# Interface substitutions in a nanobody designed against a DUF2949 protein

The target was a bacterial DUF2949 domain-containing protein, of which the sequence used may represent a single domain. The site was a largely helical surface with both hydrophobic and charged side chains.

Target sequence: MNNYVSREMIIYLFNVLGLDESTIELGIKLSLKNNTPLPILLWSYGMLTIEELDKLYSFLFQKMD

The binder was a 122-residue nanobody (VHH) with this starting sequence: QVQLQESGGGSVQPGGSLTLSCAASGYDFFFHAMGWFRQAPGKENEGVAAISMLGSSTTYADSVKGRFTISRDNAKDTVYLRMNSLKPEDTAIYYCASPLLSLASLEGYDYWGQGTQVTVSS

Predicted structure:
């Protein structure tokens, strides 16, 4: 997968933020079509709050050394 | 290069159980739905079970509902088919299959395994 979608993003969205798989699948399709990072796209469509977006990116940055 | 390798087939008496495994390699298994199909002698290929990327959605053919269970282990890049209460009509070559990209591709399955034989007879 490209830099817009990753396993870690999907796992966090599903297991921690509680988004259902169909919402995540739609987000992935739109992310790849529009070349937009999945978290940003979901937030822009109202599927994540700004607080949830911040939590996700904080998690992802901690995975980076 | 995508490879799907089935295992766990064999011969069993009616009422018996088998668990099939399908190990995937050569692509990022996590992002793909997976399916099990079978082809009995003289019959067309039929869908048996399918499971979504995260495992939250499963579907089954009516003929196997309540007897077969599809599952996946994304850490091992493996999909399973647990088959209980087997009947002679379940005798077939079983294939696992994966769409190329379920999110970006057309419907249908693009990658197929070699198949594993399941034989149910007394």
């Amino acid at each position: 997968m490209n830099n817009y979608v990753s396993r870690e993003m999907i796992i966090y969205l599903f297991n921690v933020l509680g988004l259902d798989e169909s919402t995540i699948e739609l987000g992935i399709k739109l992310s790849l079509k529009n070349n937009t990072p999945l978290p940003i796209l979901l937030w822009s469509y109202g599927m994540l709050t700004i607080e949830e977006l911040d939590k996700l990116y904080s998690f992802l940055f901690q995975k980076m050394d | 290069q995508v490879q799907l390798q089935e295992s766990g087939g064999g011969s069993v008496q009616p009422g018996g159980s088998l668990t099939l495994s399908c190990a995937a390699s050569g692509y990022d298994f996590f992002f793909h739905a997976m399916g099990w199909f079978r082809q009995a002698p003289g019959k067309e290929n039929e869908g048996v079970a399918a499971i979504s990327m995260l495992g939250s959605s499963t579907t089954y053919a009516d003929s196997v509902k309540g007897r077969f269970t599809i599952s996946r282990d994304n850490a091992k890049d493996t999909v399973y088919l647990r088959m209980n209460s087997l009947k002679p009509e379940d005798t077939a070559i079983y294939y696992c299959a994966s769409p190329l990209l379920s999110l970006a591709s057309l419907e249908g399955y693009d990658y197929w395994g070699q198949g594993t034989q399941v034989t149910v007879s007394s």

All structures and binding outcomes described here were inferred by computation, not observed experimentally. Residues were numbered sequentially along each chain, without an antibody numbering scheme.

In the starting model, the binder's CDR1 loop lay against target Arg7, Ile10 and Ile11, CDR2 met Ile10, Phe14 and Glu21, and CDR3 reached Glu25, Ile28 and Lys29. Each round introduced one substitution into the parent sequence, meaning the best design up to that point.

## CDR2 and CDR3 along the Glu21 helix of the target

Round 1 tested S52Y, and the bottom line was poorer predicted binding. Binder Ser52 had formed a hydrogen bond with target Glu21, whereas the tyrosine variant could not be placed reliably on the target. Tyrosine retains a hydroxyl but carries it beyond a large ring, probably too far out to replace that of serine.

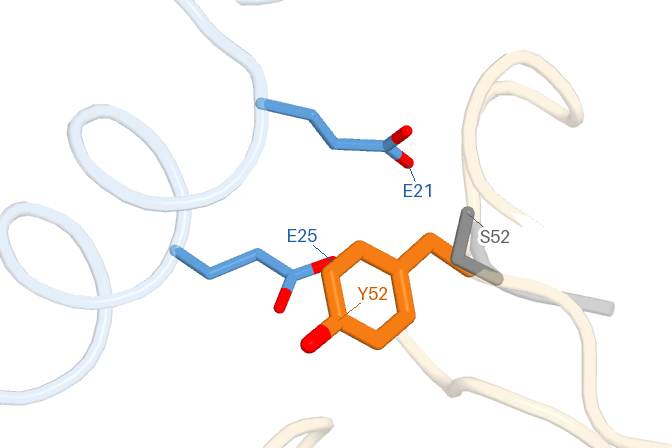
S52Y near target Glu21 and Glu25, with the old side chain in gray, the new one in orange and target residues in blue. These views use one predicted model apiece and draw its polar contacts as dashes; only those that persist from model to model count as bonds in the text.

In round 2, the binder carrying G55R was computed to bind comparably to the parent sequence, which was retained. Gly55 in CDR2 only grazed target Glu21, and arginine did no more. The added positive charge formed no salt bridge, although an acidic residue was nearby.

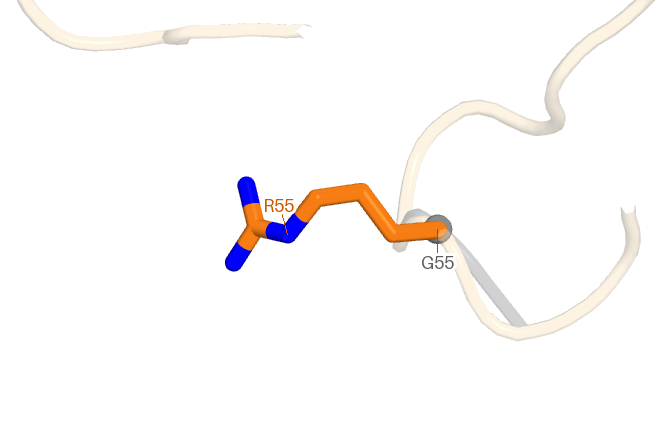
G55R, with no target residue near enough to be drawn.

The L103W variant of round 3 was expected to bind about as well as the parent sequence and was not adopted. Leu103 in CDR3 had rested against target Glu25, Ile28 and Lys29, while tryptophan engaged only Lys29. A broad ring against the aliphatic part of that lysine may have offset the lost contacts.

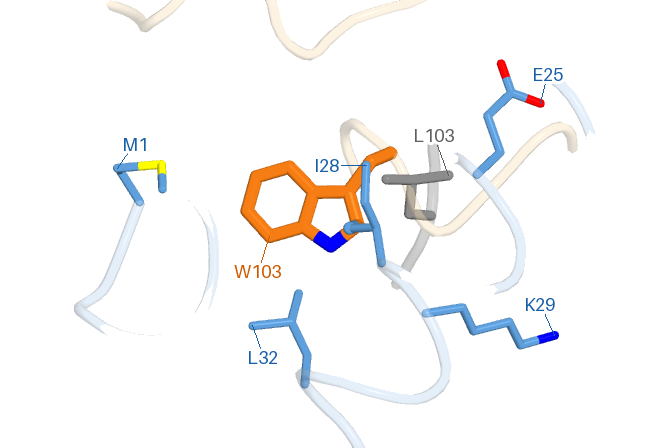
L103W with target Met1, Glu25, Ile28, Lys29 and Leu32.

For S56V in round 4, the modelled interface was likely worse than that of the parent sequence. Ser56 in CDR2 had contacted target Phe14 and Glu21, hydrogen bonding to the latter through both backbone and side chain. The valine variant gave no dependable binding geometry, plausibly because its branched, nonpolar side chain cannot donate a hydrogen bond.

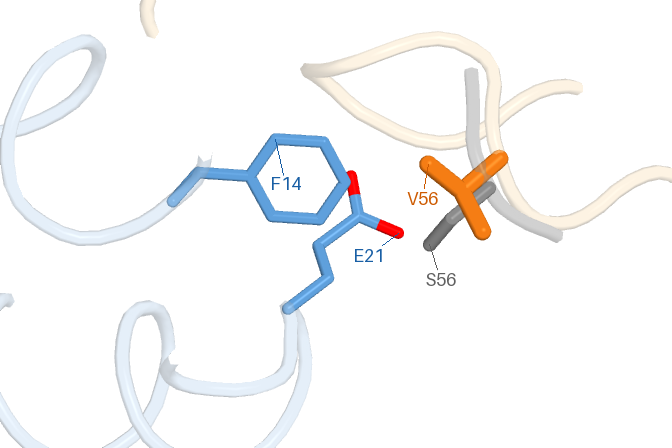
S56V with target Phe14 and Glu21.

Round 5 introduced S56N, and the net prediction was poorer binding. Asparagine can donate hydrogen bonds, yet this complex was also too uncertain to interpret. Taken with valine, it suggested that polarity alone was insufficient and that the short reach of serine suited the space beside target Glu21.

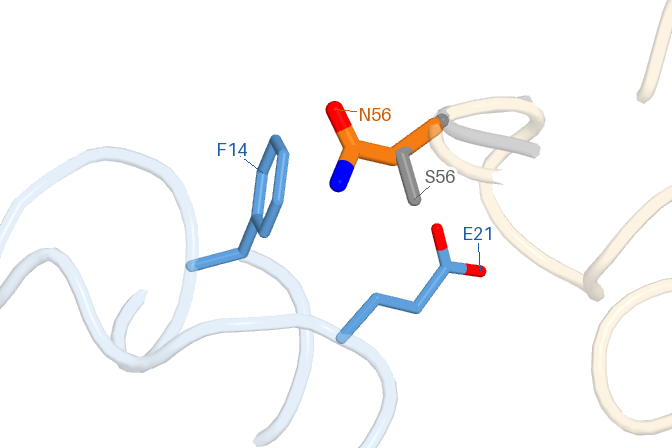
S56N with target Phe14 and Glu21.

Computationally, the binder carrying G55D in round 6 compared unfavorably with the parent sequence. Glycine had made only marginal contact with target Glu21, and the aspartate variant had no well-defined placement. Since arginine had been tolerated here, repulsion between the two carboxylates was a likelier cause than the loss of glycine itself.

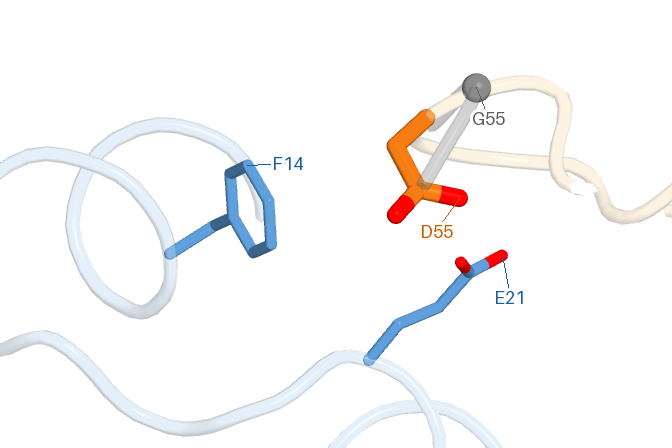
G55D with target Phe14 and Glu21.

In round 7, the M53R variant was expected to bind less tightly than the parent sequence. Met53 in CDR2 had leaned on target Ile10 and made a backbone hydrogen bond to Glu21. No trustworthy complex emerged with arginine, whose charged group may have been costly to bury beside isoleucine. The starting design thus remained the parent sequence.

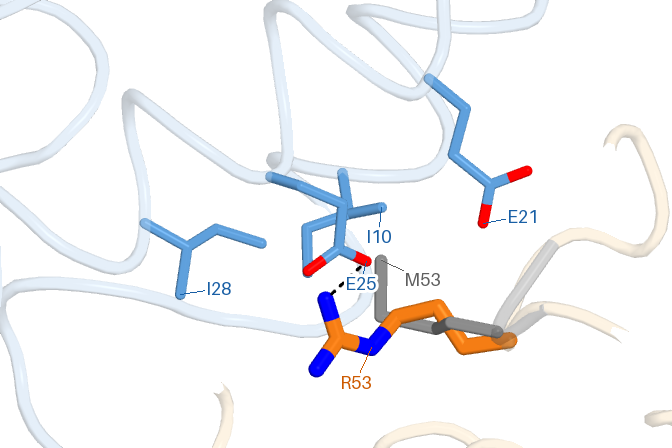
M53R with target Ile10, Glu21, Glu25 and Ile28.

## The N-terminal side of CDR3

With P99I in round 8, the modelled interface was likely far better than that of the parent sequence, and the substitution was carried forward. Neither proline nor isoleucine at this CDR3 position made persistent contact with the target. Nearby binder Leu101, however, gained packing against target Glu25 and Ile28 and a backbone hydrogen bond to Lys29.

Some packing was lost, between binder Phe31 and target Ser6, binder Ser56 and target Glu21, and binder Leu103 and target Lys29. The benefit therefore appeared indirect. Proline restricts backbone geometry, and its removal may have let CDR3 settle with Leu101 against the helix.

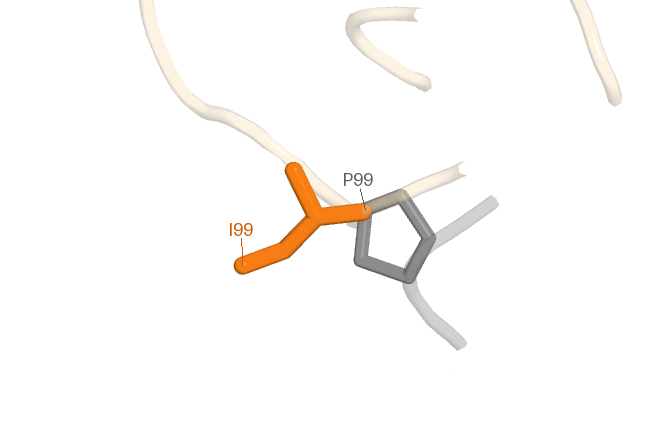
P99I, with no target residue near enough to be drawn.

Round 9 tested L100F, and the bottom line was improved predicted binding. Leu100 in CDR3 had no lasting target contact, whereas phenylalanine reached target Leu32, and binder Leu103 gained contact with target Ser22. The longer aromatic side chain probably extended the buried hydrophobic surface. The design carrying P99I and L100F became the parent sequence.

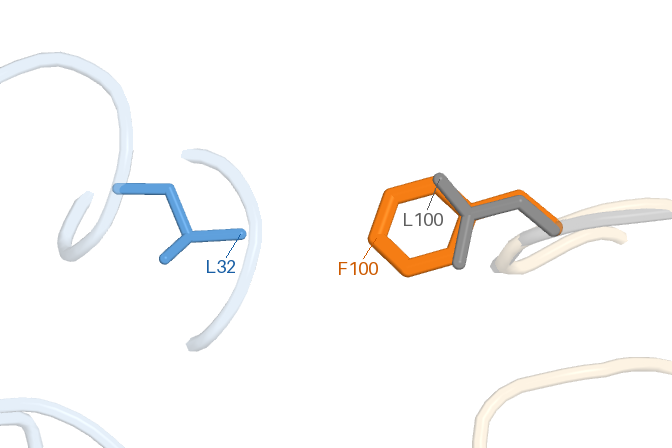
L100F with target Leu32.

## Nonpolar side chains across the three loops

In round 10, the binder carrying F30G was computed to bind far less favorably than the parent sequence. Phe30 in CDR1 had covered target Arg7, Ile10 and Ile11, but glycine merely brushed Arg7 and Ile10. New contacts elsewhere, including a hydrogen bond from binder Asp28 to the backbone of target Met1, apparently could not compensate for uncovering this hydrophobic patch.

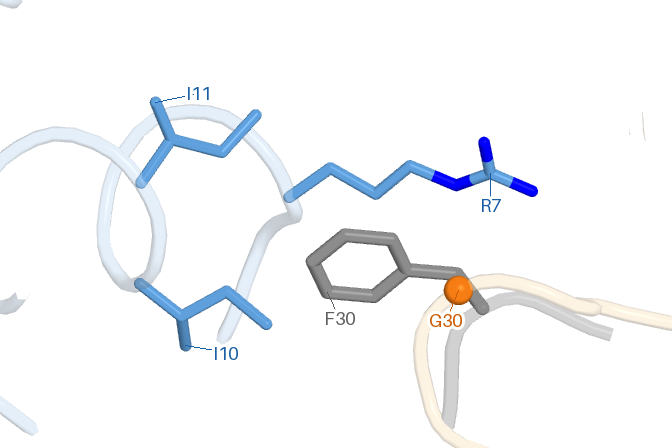
F30G with target Arg7, Ile10 and Ile11.

The L101F variant of round 11 was expected to bind much less tightly than the parent sequence. Leu101 in CDR3 had nestled among target Glu25, Ile28 and Lys29, while phenylalanine contacted Ile28 and Leu32. Binder Phe31 also lost target Val5 and Ile28, and binder Leu103 lost target Glu21. The ring seemed to fit poorly and disturb its neighbors, although the same exchange had been favorable one position earlier.

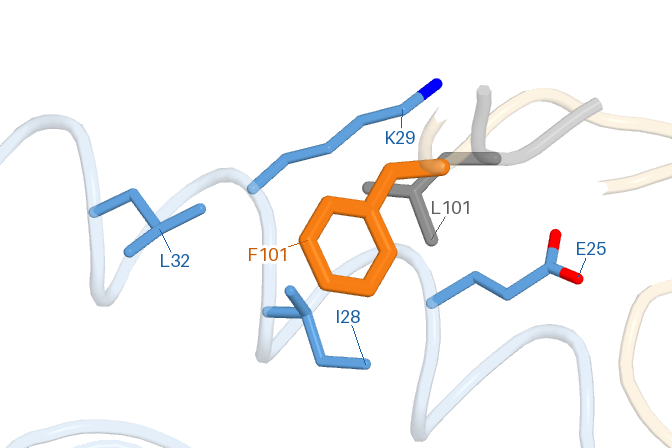
L101F with target Glu25, Ile28, Lys29 and Leu32.

For L54V in round 12, the modelled interface was likely worse than that of the parent sequence. Leu54 in CDR2 had spanned target Ile10, Phe14 and Glu21. Valine preserved the Phe14 and Glu21 contacts, including the backbone hydrogen bond, but no longer reached Ile10, presumably because it is one carbon shorter.

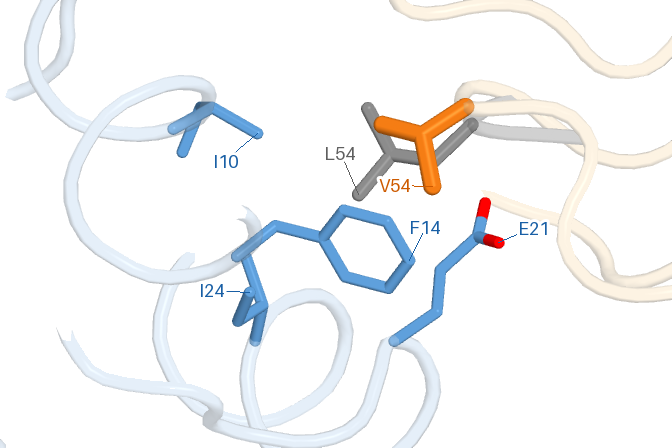
L54V with target Ile10, Phe14, Glu21 and Ile24.

Round 13 introduced L54Y, and the net prediction was much poorer binding. Tyrosine kept the interactions with target Phe14 and Glu21, added packing against Ile11 and Asn15, and hydrogen bonded to Asn15. Like valine, however, it lost Ile10, and binder Leu103 also parted from target Glu21. A close fit at Ile10 may have mattered more than the additional partners.

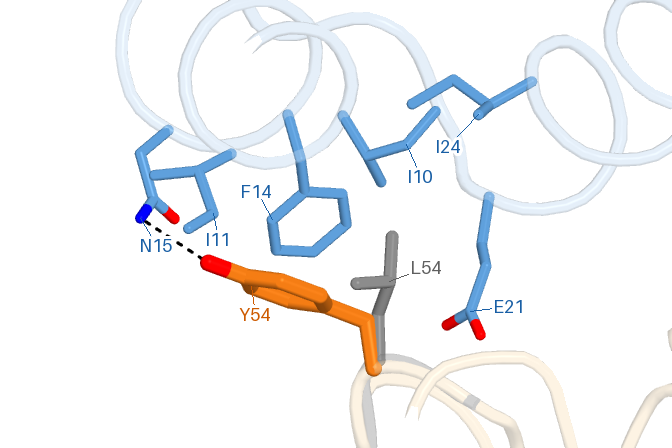
L54Y with target Ile10, Ile11, Phe14, Asn15, Glu21 and Ile24.

## CDR1 and CDR2 around target Arg7, Ile10 and Glu21

Computationally, the binder carrying D28L in round 14 compared very unfavorably with the parent sequence. Asp28 in CDR1 had formed a salt bridge with target Arg7, whereas leucine made only glancing contact with target Met1. Packing between binder Leu103 and target Glu21 disappeared as well. The likely cost was the removal of a charge pair without useful hydrophobic burial in return.

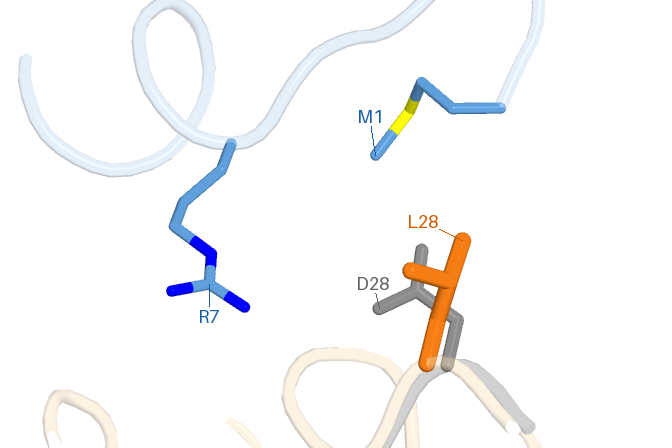
D28L with target Met1 and Arg7.

In round 15, the F31L variant was expected to bind far less tightly than the parent sequence. Phe31 in CDR1 had bridged target Val5, Ile10 and Ile28, of which leucine retained only Ile28. The salt bridge from binder Asp28 to target Arg7 was lost, as was the packing of binder Leu103 against target Glu21 and Ser22. Binder Asn74 gained a backbone hydrogen bond to target Arg7. Such scattered changes suggested that the aromatic ring had helped to orient the whole binder.

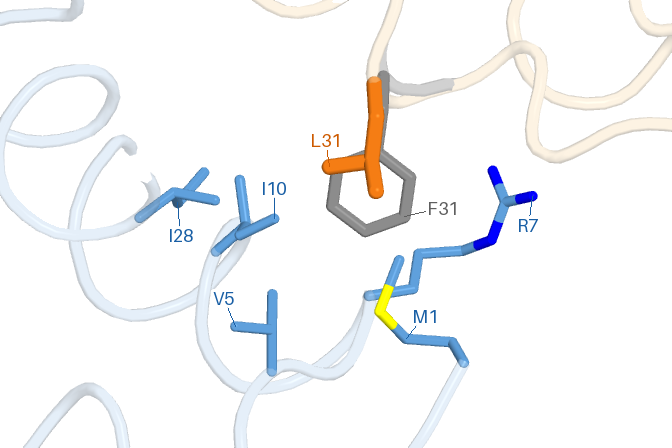
F31L with target Met1, Val5, Arg7, Ile10 and Ile28.

With S52K in round 16, the modelled interface was likely much worse than that of the parent sequence. Lysine lay against target Glu21 and formed a salt bridge with Glu25, but the hydrogen bond from serine to Glu21 was gone. Binder Ser102 gained a hydrogen bond to target Glu25, while binder Phe31 lost target Ile28 and binder Leu103 lost target Glu21 and Ser22. As with tyrosine in round 1, a large side chain probably crowded this position.

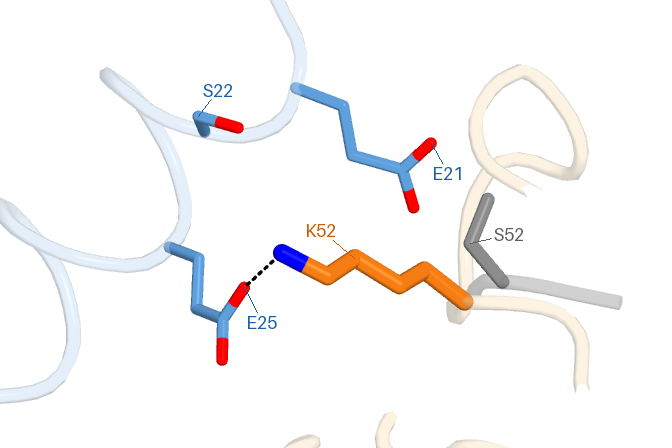
S52K with target Glu21, Ser22 and Glu25.

Round 17 tested L54N, and the bottom line was far poorer predicted binding. Binder Leu54 had engaged target Ile10, Phe14 and Glu21, but the asparagine variant could not be positioned with any certainty. Because asparagine is roughly similar to leucine in shape, the result pointed to a need for nonpolar character here in addition to suitable size.

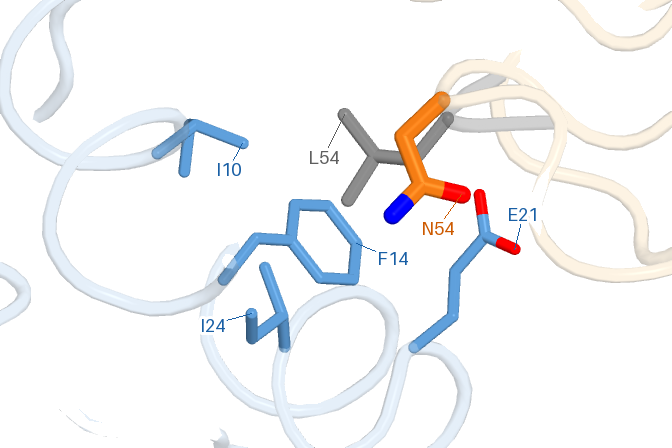
L54N with target Ile10, Phe14, Glu21 and Ile24.

In round 18, the binder carrying F31Y was computed to bind comparably to the parent sequence, which was retained. Tyrosine kept target Ile10, exchanged Val5 and Ile28 for Met1 and Arg7, and hydrogen bonded to the Arg7 backbone. Set against the leucine result, this implied that an aromatic ring mattered at this position, with no net benefit from the hydroxyl.

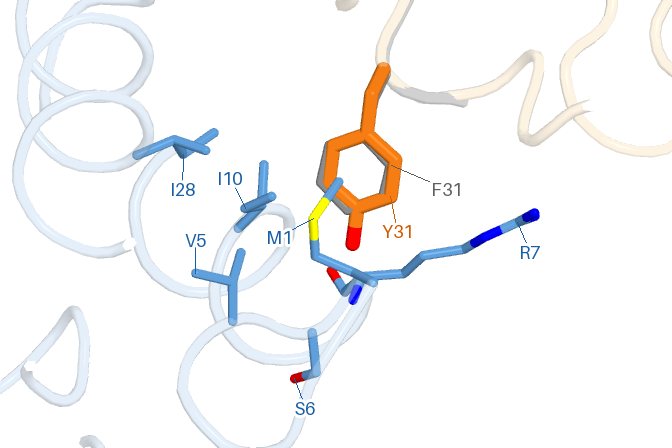
F31Y with target Met1, Val5, Ser6, Arg7, Ile10 and Ile28.

## The interface as a whole

The best design overall was that of round 9, which carried P99I and L100F. It was predicted to bind far better than the starting design, and its interface was modelled with moderate confidence.

Final sequence: QVQLQESGGGSVQPGGSLTLSCAASGYDFFFHAMGWFRQAPGKENEGVAAISMLGSSTTYADSVKGRFTISRDNAKDTVYLRMNSLKPEDTAIYYCASIFLSLASLEGYDYWGQGTQVTVSS

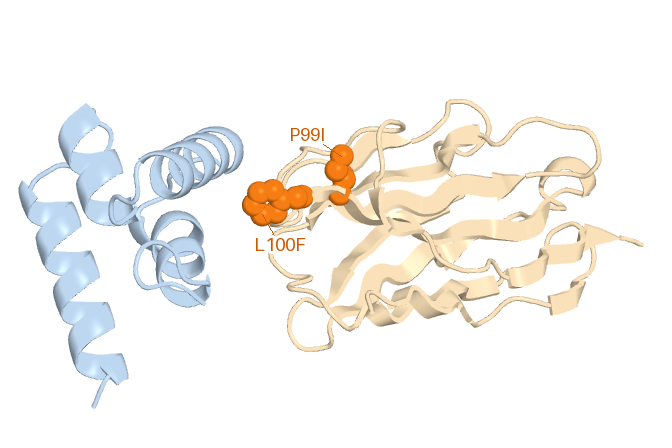
The final complex, with the target in pale blue, the binder in pale orange and the substituted binder side chains Ile99 and Phe100 as orange spheres.

In CDR1, the predictions favored an acidic residue at position 28 opposite target Arg7, phenylalanine at position 30 over target Ile10 and Ile11, and phenylalanine or tyrosine at position 31. In CDR2, they favored small serines at positions 52 and 56, which joined the loop backbone in hydrogen bonding to target Glu21. Methionine was preferred to arginine at position 53, and leucine at position 54 suited target Ile10 and Phe14 better than the shorter, bulkier or polar alternatives tried.

In CDR3, the predictions favored isoleucine over proline at position 99, phenylalanine at position 100 to reach target Leu32, and leucine at position 101 against target Glu25, Ile28 and Lys29. Tryptophan at binder position 103 was tolerated in the starting design, as was arginine at position 55 in CDR2, but neither offered a gain.

The models argued against large side chains at binder position 52, negative charge at 55, phenylalanine at 101, and removal of the rings at 30 and 31 or the charge at 28. A new salt bridge or hydrogen bond did not rescue substitutions that disrupted these features. The predicted gains came instead from CDR3 positions that initially made no steady contact with the target.